User: Which surface does this nanobody cover on its target, a homing endonuclease LAGLIDADG domain-containing protein from Bacillales?

Target: MKSLAECFKDLGFISDIPRYREGEKHYFYRVFVKDLSENTSLIVEGYRKMGYSTYRFSFYKATFVDKGRKINEKVYLENASPFQVLQRVRSFINYIERSS

Starting nanobody: QVQLQESGGGLVQAGGSLRLSCTVSGRTEGINIRGWFRQAAGKGREFVAAMSWNAGSTYHTDSVKGRFTISKDSAKNTMYLQMNSLKPEDTAVYYCAHRDSFGAFRGDHQYPNWGQGTQVTVSS

Predicted structure:
């Protein structure tokens, strides 16, 4: 059975899990990124509050300017389960490939 | 402040192998993305490969996929680029880079921290 991370890797995403600092103790965070160009990416962000069993995800496209400063967002999904976000991202990638 | 030092460059014959190293010093908190870029004479700096340090996730540009492998040694805080089946077209200065943010990881202007570069020359 493929993990969520493996599924996103198959779709061309790189993932990261930041180290938490003191004061960020209420949740776990992870992110998946697929570059569309040198300055535009598909982003999947997930968080899980301590004591909860699952992550909740958002999926959006953003443009990044120098040194990773984010401008312009288009949000496609918010507060989604792992299954929901994976399905939406697969659908989105199929759509942009057919529309090109 | 984060400092990066590349090593392992040199002259090698076509078909040969070389391993580059990038040792990072200083604090790395939060998101920790490290990348390899290269710049051939008279050309722009191009993306080669990237790694998420904390998650171990990797990505290679198509032109090096299958020949180059990015890896790490966490104890030494060192990233490696194993380069096999080298071609004269791989001749370039190779740079390692680091960022503590995500998004657009293939764009060199997105990385605030860079090493000095190491020359790789592949002869016929």
């Amino acid at each position: 059975m493929k993990s969520l991370a493996e599924c996103f890797k198959d779709l061309g995403f790189i993932s990261d899990i930041p180290r938490y600092r003191e004061g960020e103790k209420h949740y776990f965070y992870r992110v998946f990124v697929k570059d569309l160009s040198e300055n535009t990416s598909l982003i999947v962000e997930g968080y899980r509050k301590m004591g909860y069993s699952t992550y909740r995800f958002s999926f959006y496209k953003a443009t990044f300017v120098d040194k990773g400063r984010k401008i312009n967002e288009k949000v496609y999904l918010e507060n989604a389960s792992p299954f929901q976000v994976l399905q939406r991202v697969r659908s989105f990638i199929n759509y942009i490939e057919r529309s090109s | 402040q984060v400092q990066l030092q590349e090593s392992g460059g040199g002259l090698v014959q076509a078909g040969g192998s070389l391993r580059l190293s990038c040792t990072v010093s200083g604090r790395t908190e939060g998101i920790n993305i490290r990348g390899w870029f290269r710049q051939a004479a008279g050309k722009g700096r191009e993306f080669v490969a990237a790694m998420s340090w904390n998650a171990g996730s990797t990505y290679h540009t198509d032109s090096v996929k299958g020949r180059f492998t990015i890896s790490k040694d966490s104890a030494k805080n060192t990233m490696y680029l194993q380069m096999n089946s080298l071609k004269p077209e791989d001749t370039a200065v190779y740079y390692c880079a680091h960022r503590d943010s995500f998004g657009a990881f293939r764009g060199d202007h997105q990385y605030p921290n860079w090493g000095q570069g190491t020359q790789v020359t592949v002869s016929s």

Reply: It covers several strands and their adjoining loops. CDR1 and CDR2 follow the target's Ile14 to Arg21, while CDR3 lies over its Val31, Val33, Ile43 and Phe64 and reaches Asp35. Numbering is sequential along each chain, with no antibody scheme. Nothing here is measured: structures and binding effects alike are computed.

User: After Glu29Phe in CDR1, how well does the nanobody bind?

Reply: Probably better than before. The glutamate only grazes the target's Arg21, whereas phenylalanine rests against Arg19, Tyr20 and Arg21. A ring plausibly suits the flat faces of arginine and tyrosine. This becomes the working design.

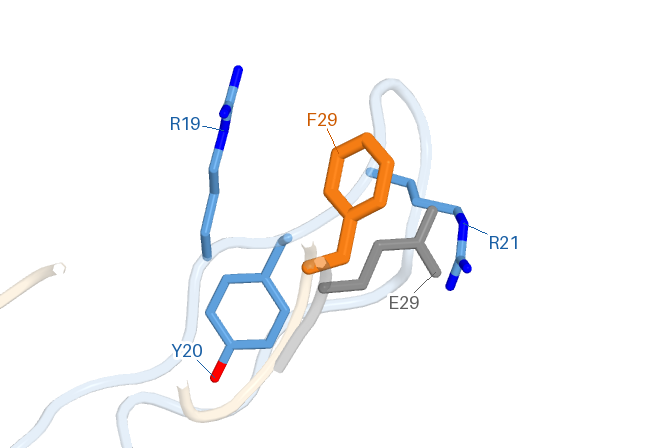
Glu29Phe beside Arg19, Tyr20 and Arg21, with the old side chain gray, the new one orange and target residues blue. Here and below, any dashes link polar atoms that lie close in one sampled model; the text counts only contacts that most of the models share.

User: What does Ile31Val/Phe102Trp/Arg106Tyr do to the bound state?

Reply: It is predicted to destabilise it greatly. In CDR1, Ile31 lies against the target's Asp16, Ile17, Pro18 and Tyr29, but valine keeps only Pro18. In CDR3, tryptophan gains the target's Asp16 while losing Ile43, Glu45 and Phe64, and tyrosine forfeits the salt bridge to Asp35. Any of these could contribute.

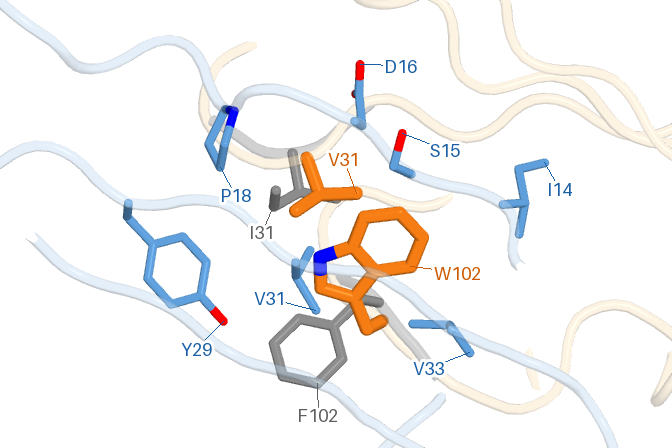
Phe102Trp and Ile31Val near the target's Asp16, Pro18, Val31 and Val33.

User: Can Asn54Ser, in CDR2, out-bind the working design?

Reply: No, it is predicted to fall far short. Both side chains hydrogen-bond to the backbone of the target's Ile17, but only asparagine also packs against that residue. Serine may be too short, though the penalty is large for so small a contact change.

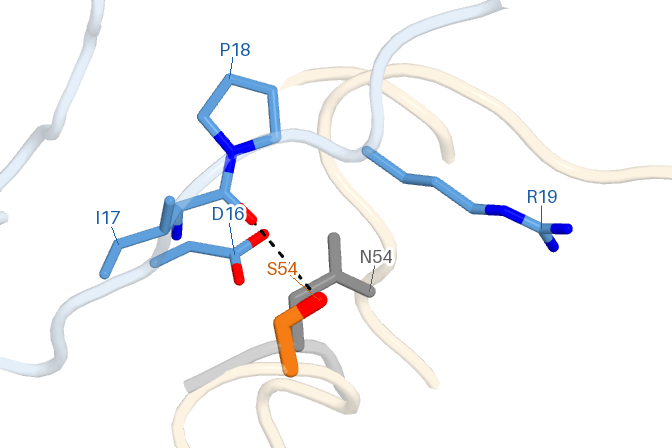
Asn54Ser beside the target's Asp16 to Arg19.

User: Does Gly30Lys/Gly107Leu impair binding?

Reply: Yes, severely in the prediction. Gly30 shares a backbone hydrogen bond with the target's Arg19, and Gly107 in CDR3 skims Asp35 and Glu38. The variant cannot be placed reliably, so its contacts are unknown. Either loop may need glycine's small size or flexibility.

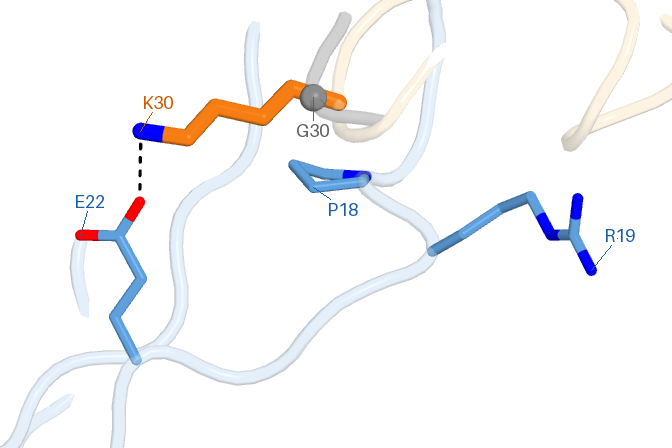
Gly30Lys near the target's Pro18, Arg19 and Glu22.

User: How well does it bind with Ala55Gly/Arg106Thr/Gln110Pro?

Reply: Probably far less well. Gly55 in CDR2 gains a backbone hydrogen bond to the target's Asp16. In CDR3, however, threonine hydrogen-bonds to Asp35 without arginine's charge pairing, and proline loses glutamine's bonds to the backbone of the target's Phe64 and Gly68. These losses may outweigh the gain.

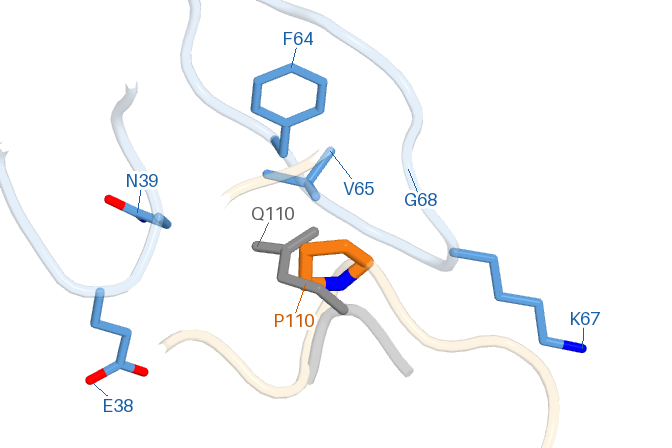
Gln110Pro near the target's Phe64, Lys67 and Gly68.

User: How does Thr28Val/Ile31Ser/Arg106Tyr affect the bound state?

Reply: The prediction is strong destabilisation, with no dependable binding geometry. Thr28 in CDR1 only brushes the target's Arg19, so I suspect the other replacements more: serine lacks Ile31's hydrophobic bulk, and tyrosine lacks the charge that pairs with the target's Asp35.

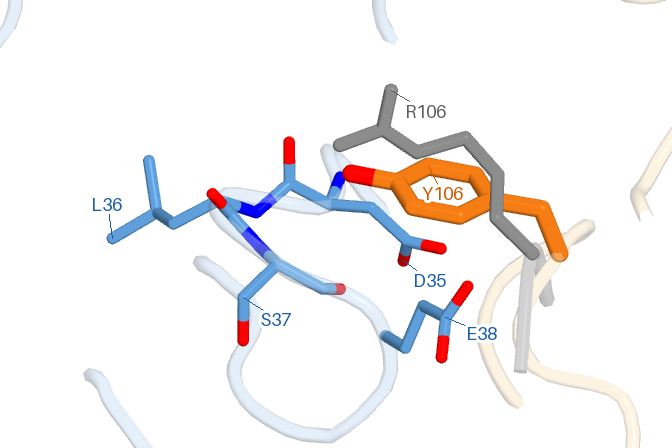
Arg106Tyr near the target's Asp35 to Glu38, with the variant laid onto the earlier pose.

User: Can Phe102His/Gly103Phe/Gly107Pro beat the working design?

Reply: No, it is predicted to trail badly, and its placement is uncertain. Histidine brings polarity to the target's hydrophobic patch around Val31. Gly103 lies close to that patch, where a ring might not fit, and proline restricts the CDR3 backbone. These possible causes cannot be separated.

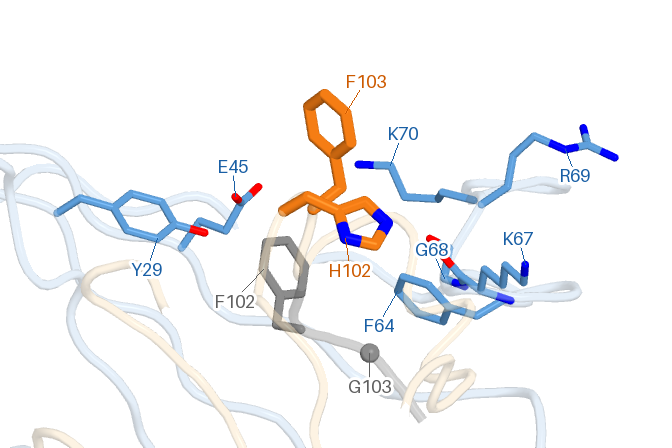
Phe102His and Gly103Phe near the target's Tyr29, Glu45 and Phe64, with the variant laid onto the earlier pose.

User: Does Asn54Asp/Ala55Gly/Phe105Ile weaken binding?

Reply: Yes, predicted binding is weaker. Asp54 forms a salt bridge with the target's Arg19 but sits near the like-charged Asp16, to which Gly55 gains a backbone hydrogen bond. In CDR3, Ile105 keeps phenylalanine's contacts with the target's Ile14 and Asp35 but loses Val33. Repulsion and reduced packing may both contribute.

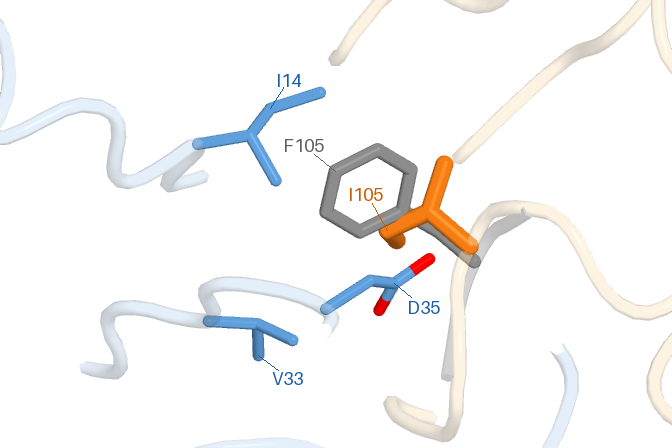
Phe105Ile beside the target's Ile14, Val33 and Asp35.

User: How well does it bind after Phe29Gly?

Reply: Probably less well. Glycine gives up the ring's packing against the target's Arg19, Tyr20 and Arg21, and the binder's Ile31 and Asn32 lose contacts with Asp16. Together with the glutamate comparison, this suggests the ring helps seat CDR1.

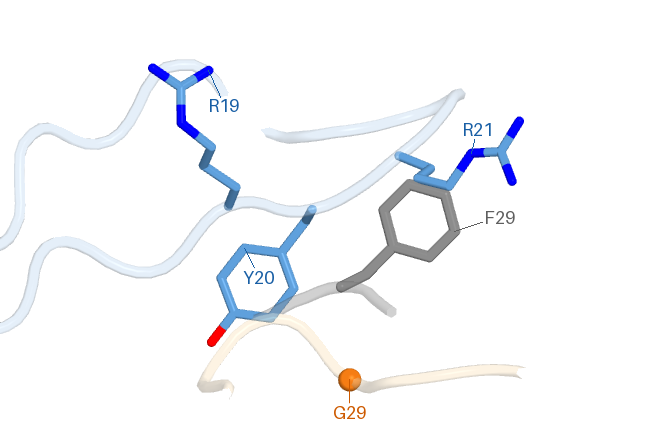
Phe29Gly beside the target's Arg19, Tyr20 and Arg21.

User: What is the impact of Phe102Ile/Gln110Asn on the bound state?

Reply: It is predicted to be essentially unaltered. Of phenylalanine's partners on the target, isoleucine retains only Val31, and the shorter Asn110 loses the bonds to the backbone of Phe64 and Gly68. The binder's His109 picks up the target's Asn39 and Phe64 backbone, perhaps compensating. The working design stays.

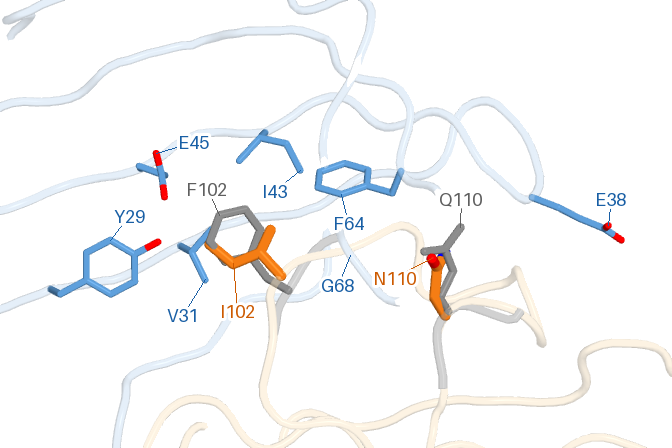
Phe102Ile and Gln110Asn near the target's Val31, Phe64 and Gly68.

User: Can Phe102Ile/His109Ser out-bind the working design?

Reply: Yes, by prediction it can, and both replacements are carried forward. Ile102 packs against the target's Val31 and Phe64, while Ser109 drops histidine's backbone bond to Lys67 and makes no lasting contact. The contacts don't explain the gain. Since the preceding round also has Ile102, the difference between them points to positions 109 and 110.

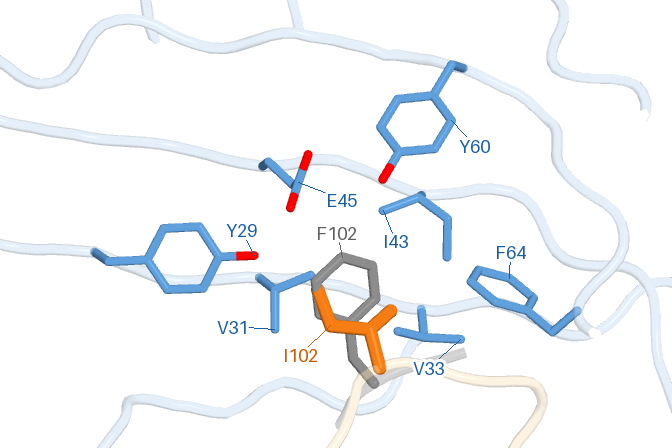
Phe102Ile among the target's Val31, Val33, Ile43 and Phe64.

User: Does Ala50Pro, in CDR2, impair binding?

Reply: Yes, it is predicted to impair it heavily. Proline packs against the target's Ile14, which alanine hardly reaches, so contacts don't account for this. Proline lacks a backbone NH and may distort the binder's own strand.

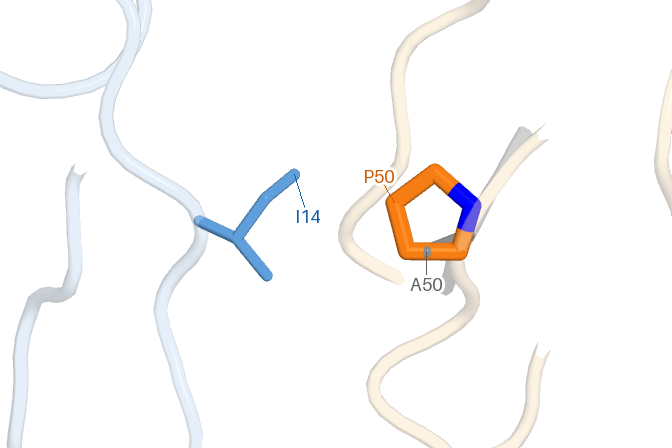
Ala50Pro beside the target's Ile14.

User: How well does it bind with Gly30Met?

Reply: Probably much less well. Glycine's backbone hydrogen bond with the target's Arg19 disappears, methionine only skirts Pro18 to Tyr20, and the binder's Phe29 loses Arg19 and Tyr20. A bulky side chain seems to displace CDR1, which would also fit the round containing Lys30.

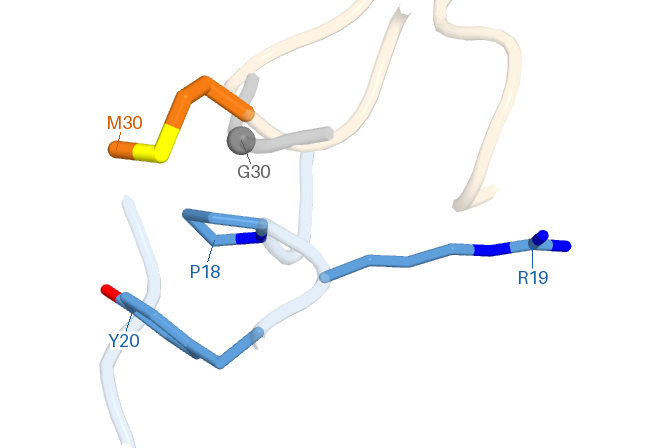
Gly30Met near the target's Pro18, Arg19 and Tyr20.

User: What does Asn32Asp/Ser52Gly/Asn54Leu do to the bound state?

Reply: It is predicted to stabilise it, giving a new working design. Asp32 in CDR1 keeps its backbone bond to the target's Asp16, while Gly52 in CDR2 surrenders serine's bonds to Ser15 and Asp16. Leu54 trades asparagine's bond to the target's Ile17 for a backbone bond to Asp16, and packs against Ile17 and Arg19. The binder's Ile31 and Ile33 also gain packing. Closer nonpolar contact may explain the gain, but no replacement can be credited alone.

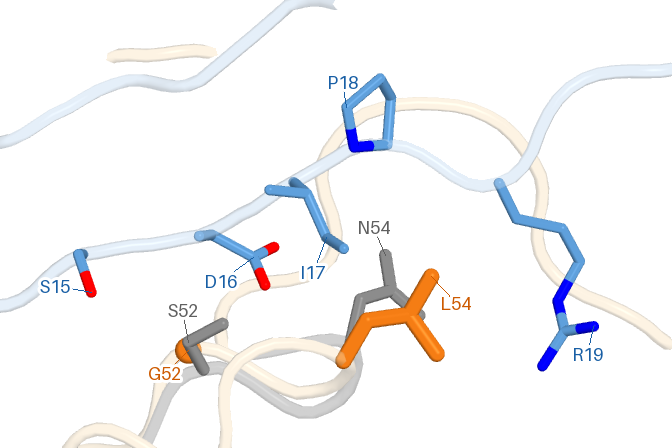
Asn54Leu and Ser52Gly along the target's Ser15 to Arg19.

User: Can Phe105Val outdo that design?

Reply: No, it is a predicted tie, so phenylalanine stays. Valine keeps the target's Val33 and the backbone bond to Asp35, but loses packing against Ile14, Lys34 and Asp35. The binder's Arg106 exchanges its salt bridge for contacts with the target's Leu36 and Ser37, so this loop seems able to adjust.

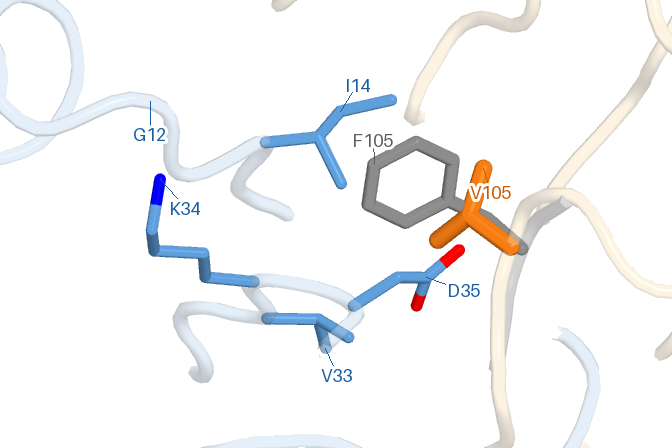
Phe105Val near the target's Ile14, Val33, Lys34 and Asp35.

User: Does Gly52Lys/Ser57Lys impair binding?

Reply: Yes, drastically in the prediction, leaving no trustworthy bound arrangement. Gly52 sits by the target's Ser15 and Asp16, while Ser57 in CDR2 packs against Ile14 and Ser15 and hydrogen-bonds to the Ser15 backbone. Lysines may be too long here, despite the acidic neighbour.

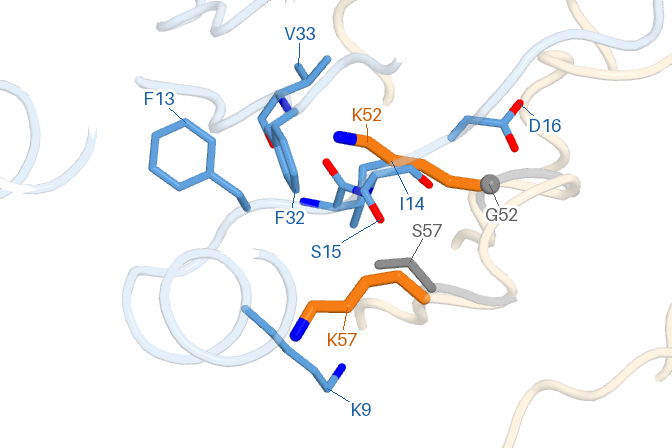
Gly52Lys and Ser57Lys near the target's Ile14 to Asp16, with the variant laid onto the earlier pose.

User: After Thr58Val in CDR2, how well does it bind?

Reply: Probably about as well as before. Both residues hydrogen-bond to the target's Lys9 through their backbone, so the hydroxyl appears dispensable. The working design keeps threonine.

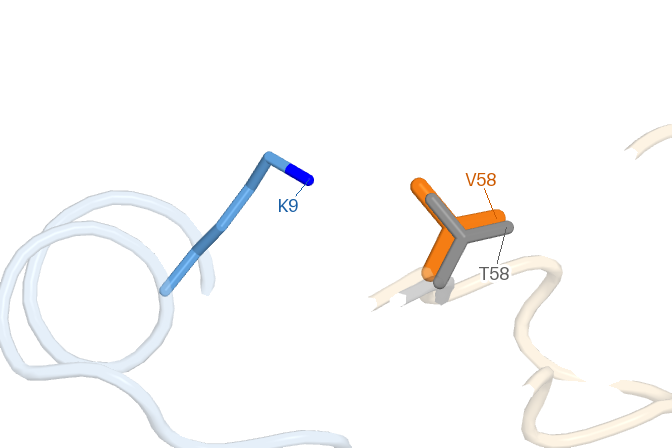
Thr58Val beside the target's Lys9.

User: How does Arg27Gly/Gly52Tyr affect the bound state?

Reply: It is predicted to destabilise it sharply. Gly27 removes a positive CDR1 charge near the target's Arg19, and Tyr52 adds packing against Ile14, Ser15 and Asp16. Yet the binder's Phe29 loses Arg19 and Tyr20, and its Ile31 loses Asp16. Tyrosine may wedge the partners apart, or glycine may loosen CDR1.

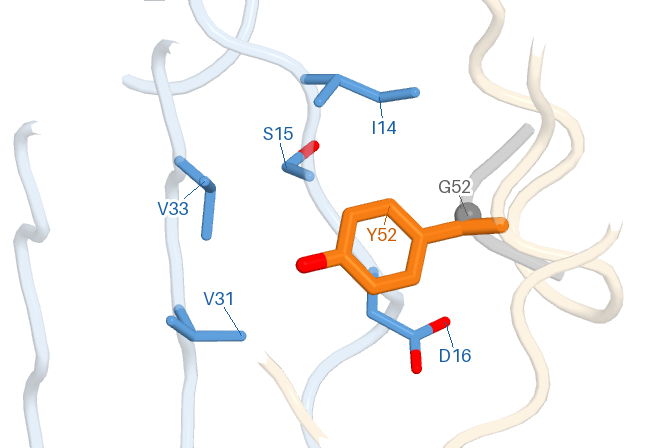
Gly52Tyr near the target's Ile14, Ser15 and Asp16.

User: Which design comes out best overall?

Reply: The one carrying Glu29Phe/Asn32Asp/Ser52Gly/Asn54Leu/Phe102Ile/His109Ser. It is predicted to bind far better than the start, with a confidently modelled interface.

Final nanobody: QVQLQESGGGLVQAGGSLRLSCTVSGRTFGIDIRGWFRQAAGKGREFVAAMGWLAGSTYHTDSVKGRFTISKDSAKNTMYLQMNSLKPEDTAVYYCAHRDSIGAFRGDSQYPNWGQGTQVTVSS

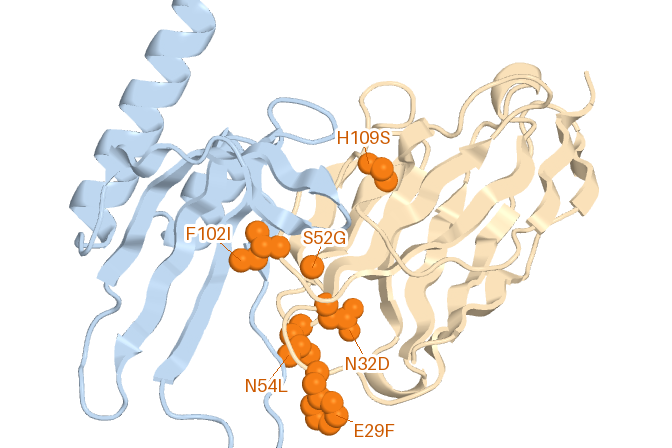
The final complex, with the target pale blue, the binder pale orange and side chains that differ from the start as orange spheres.

User: So what does this target want from a binder?

Reply: Along the target's Ile14 to Arg21, the predictions favor backbone hydrogen bonds supported by nonpolar packing. On the binder, that means an aromatic ring at 29, glycine at 30, isoleucine at 31, small residues at 52 and 57, and a side chain at 54 that reaches the target's Ile17, as leucine does.

In CDR3, they favor isoleucine or phenylalanine at 102 over the target's Val31 and Phe64, phenylalanine or valine at 105 against Val33, and arginine at 106 facing Asp35. Apart from positions 29, 30, 54 and 105, these preferences rest on combined replacements and are less certain.

They disfavor proline at binder position 50, serine at 54 and bulk at 30, and more tentatively bulk at 52, 103 or 107. Added contact does not appear to help when it comes at the cost of the binder's own loop or strand shape.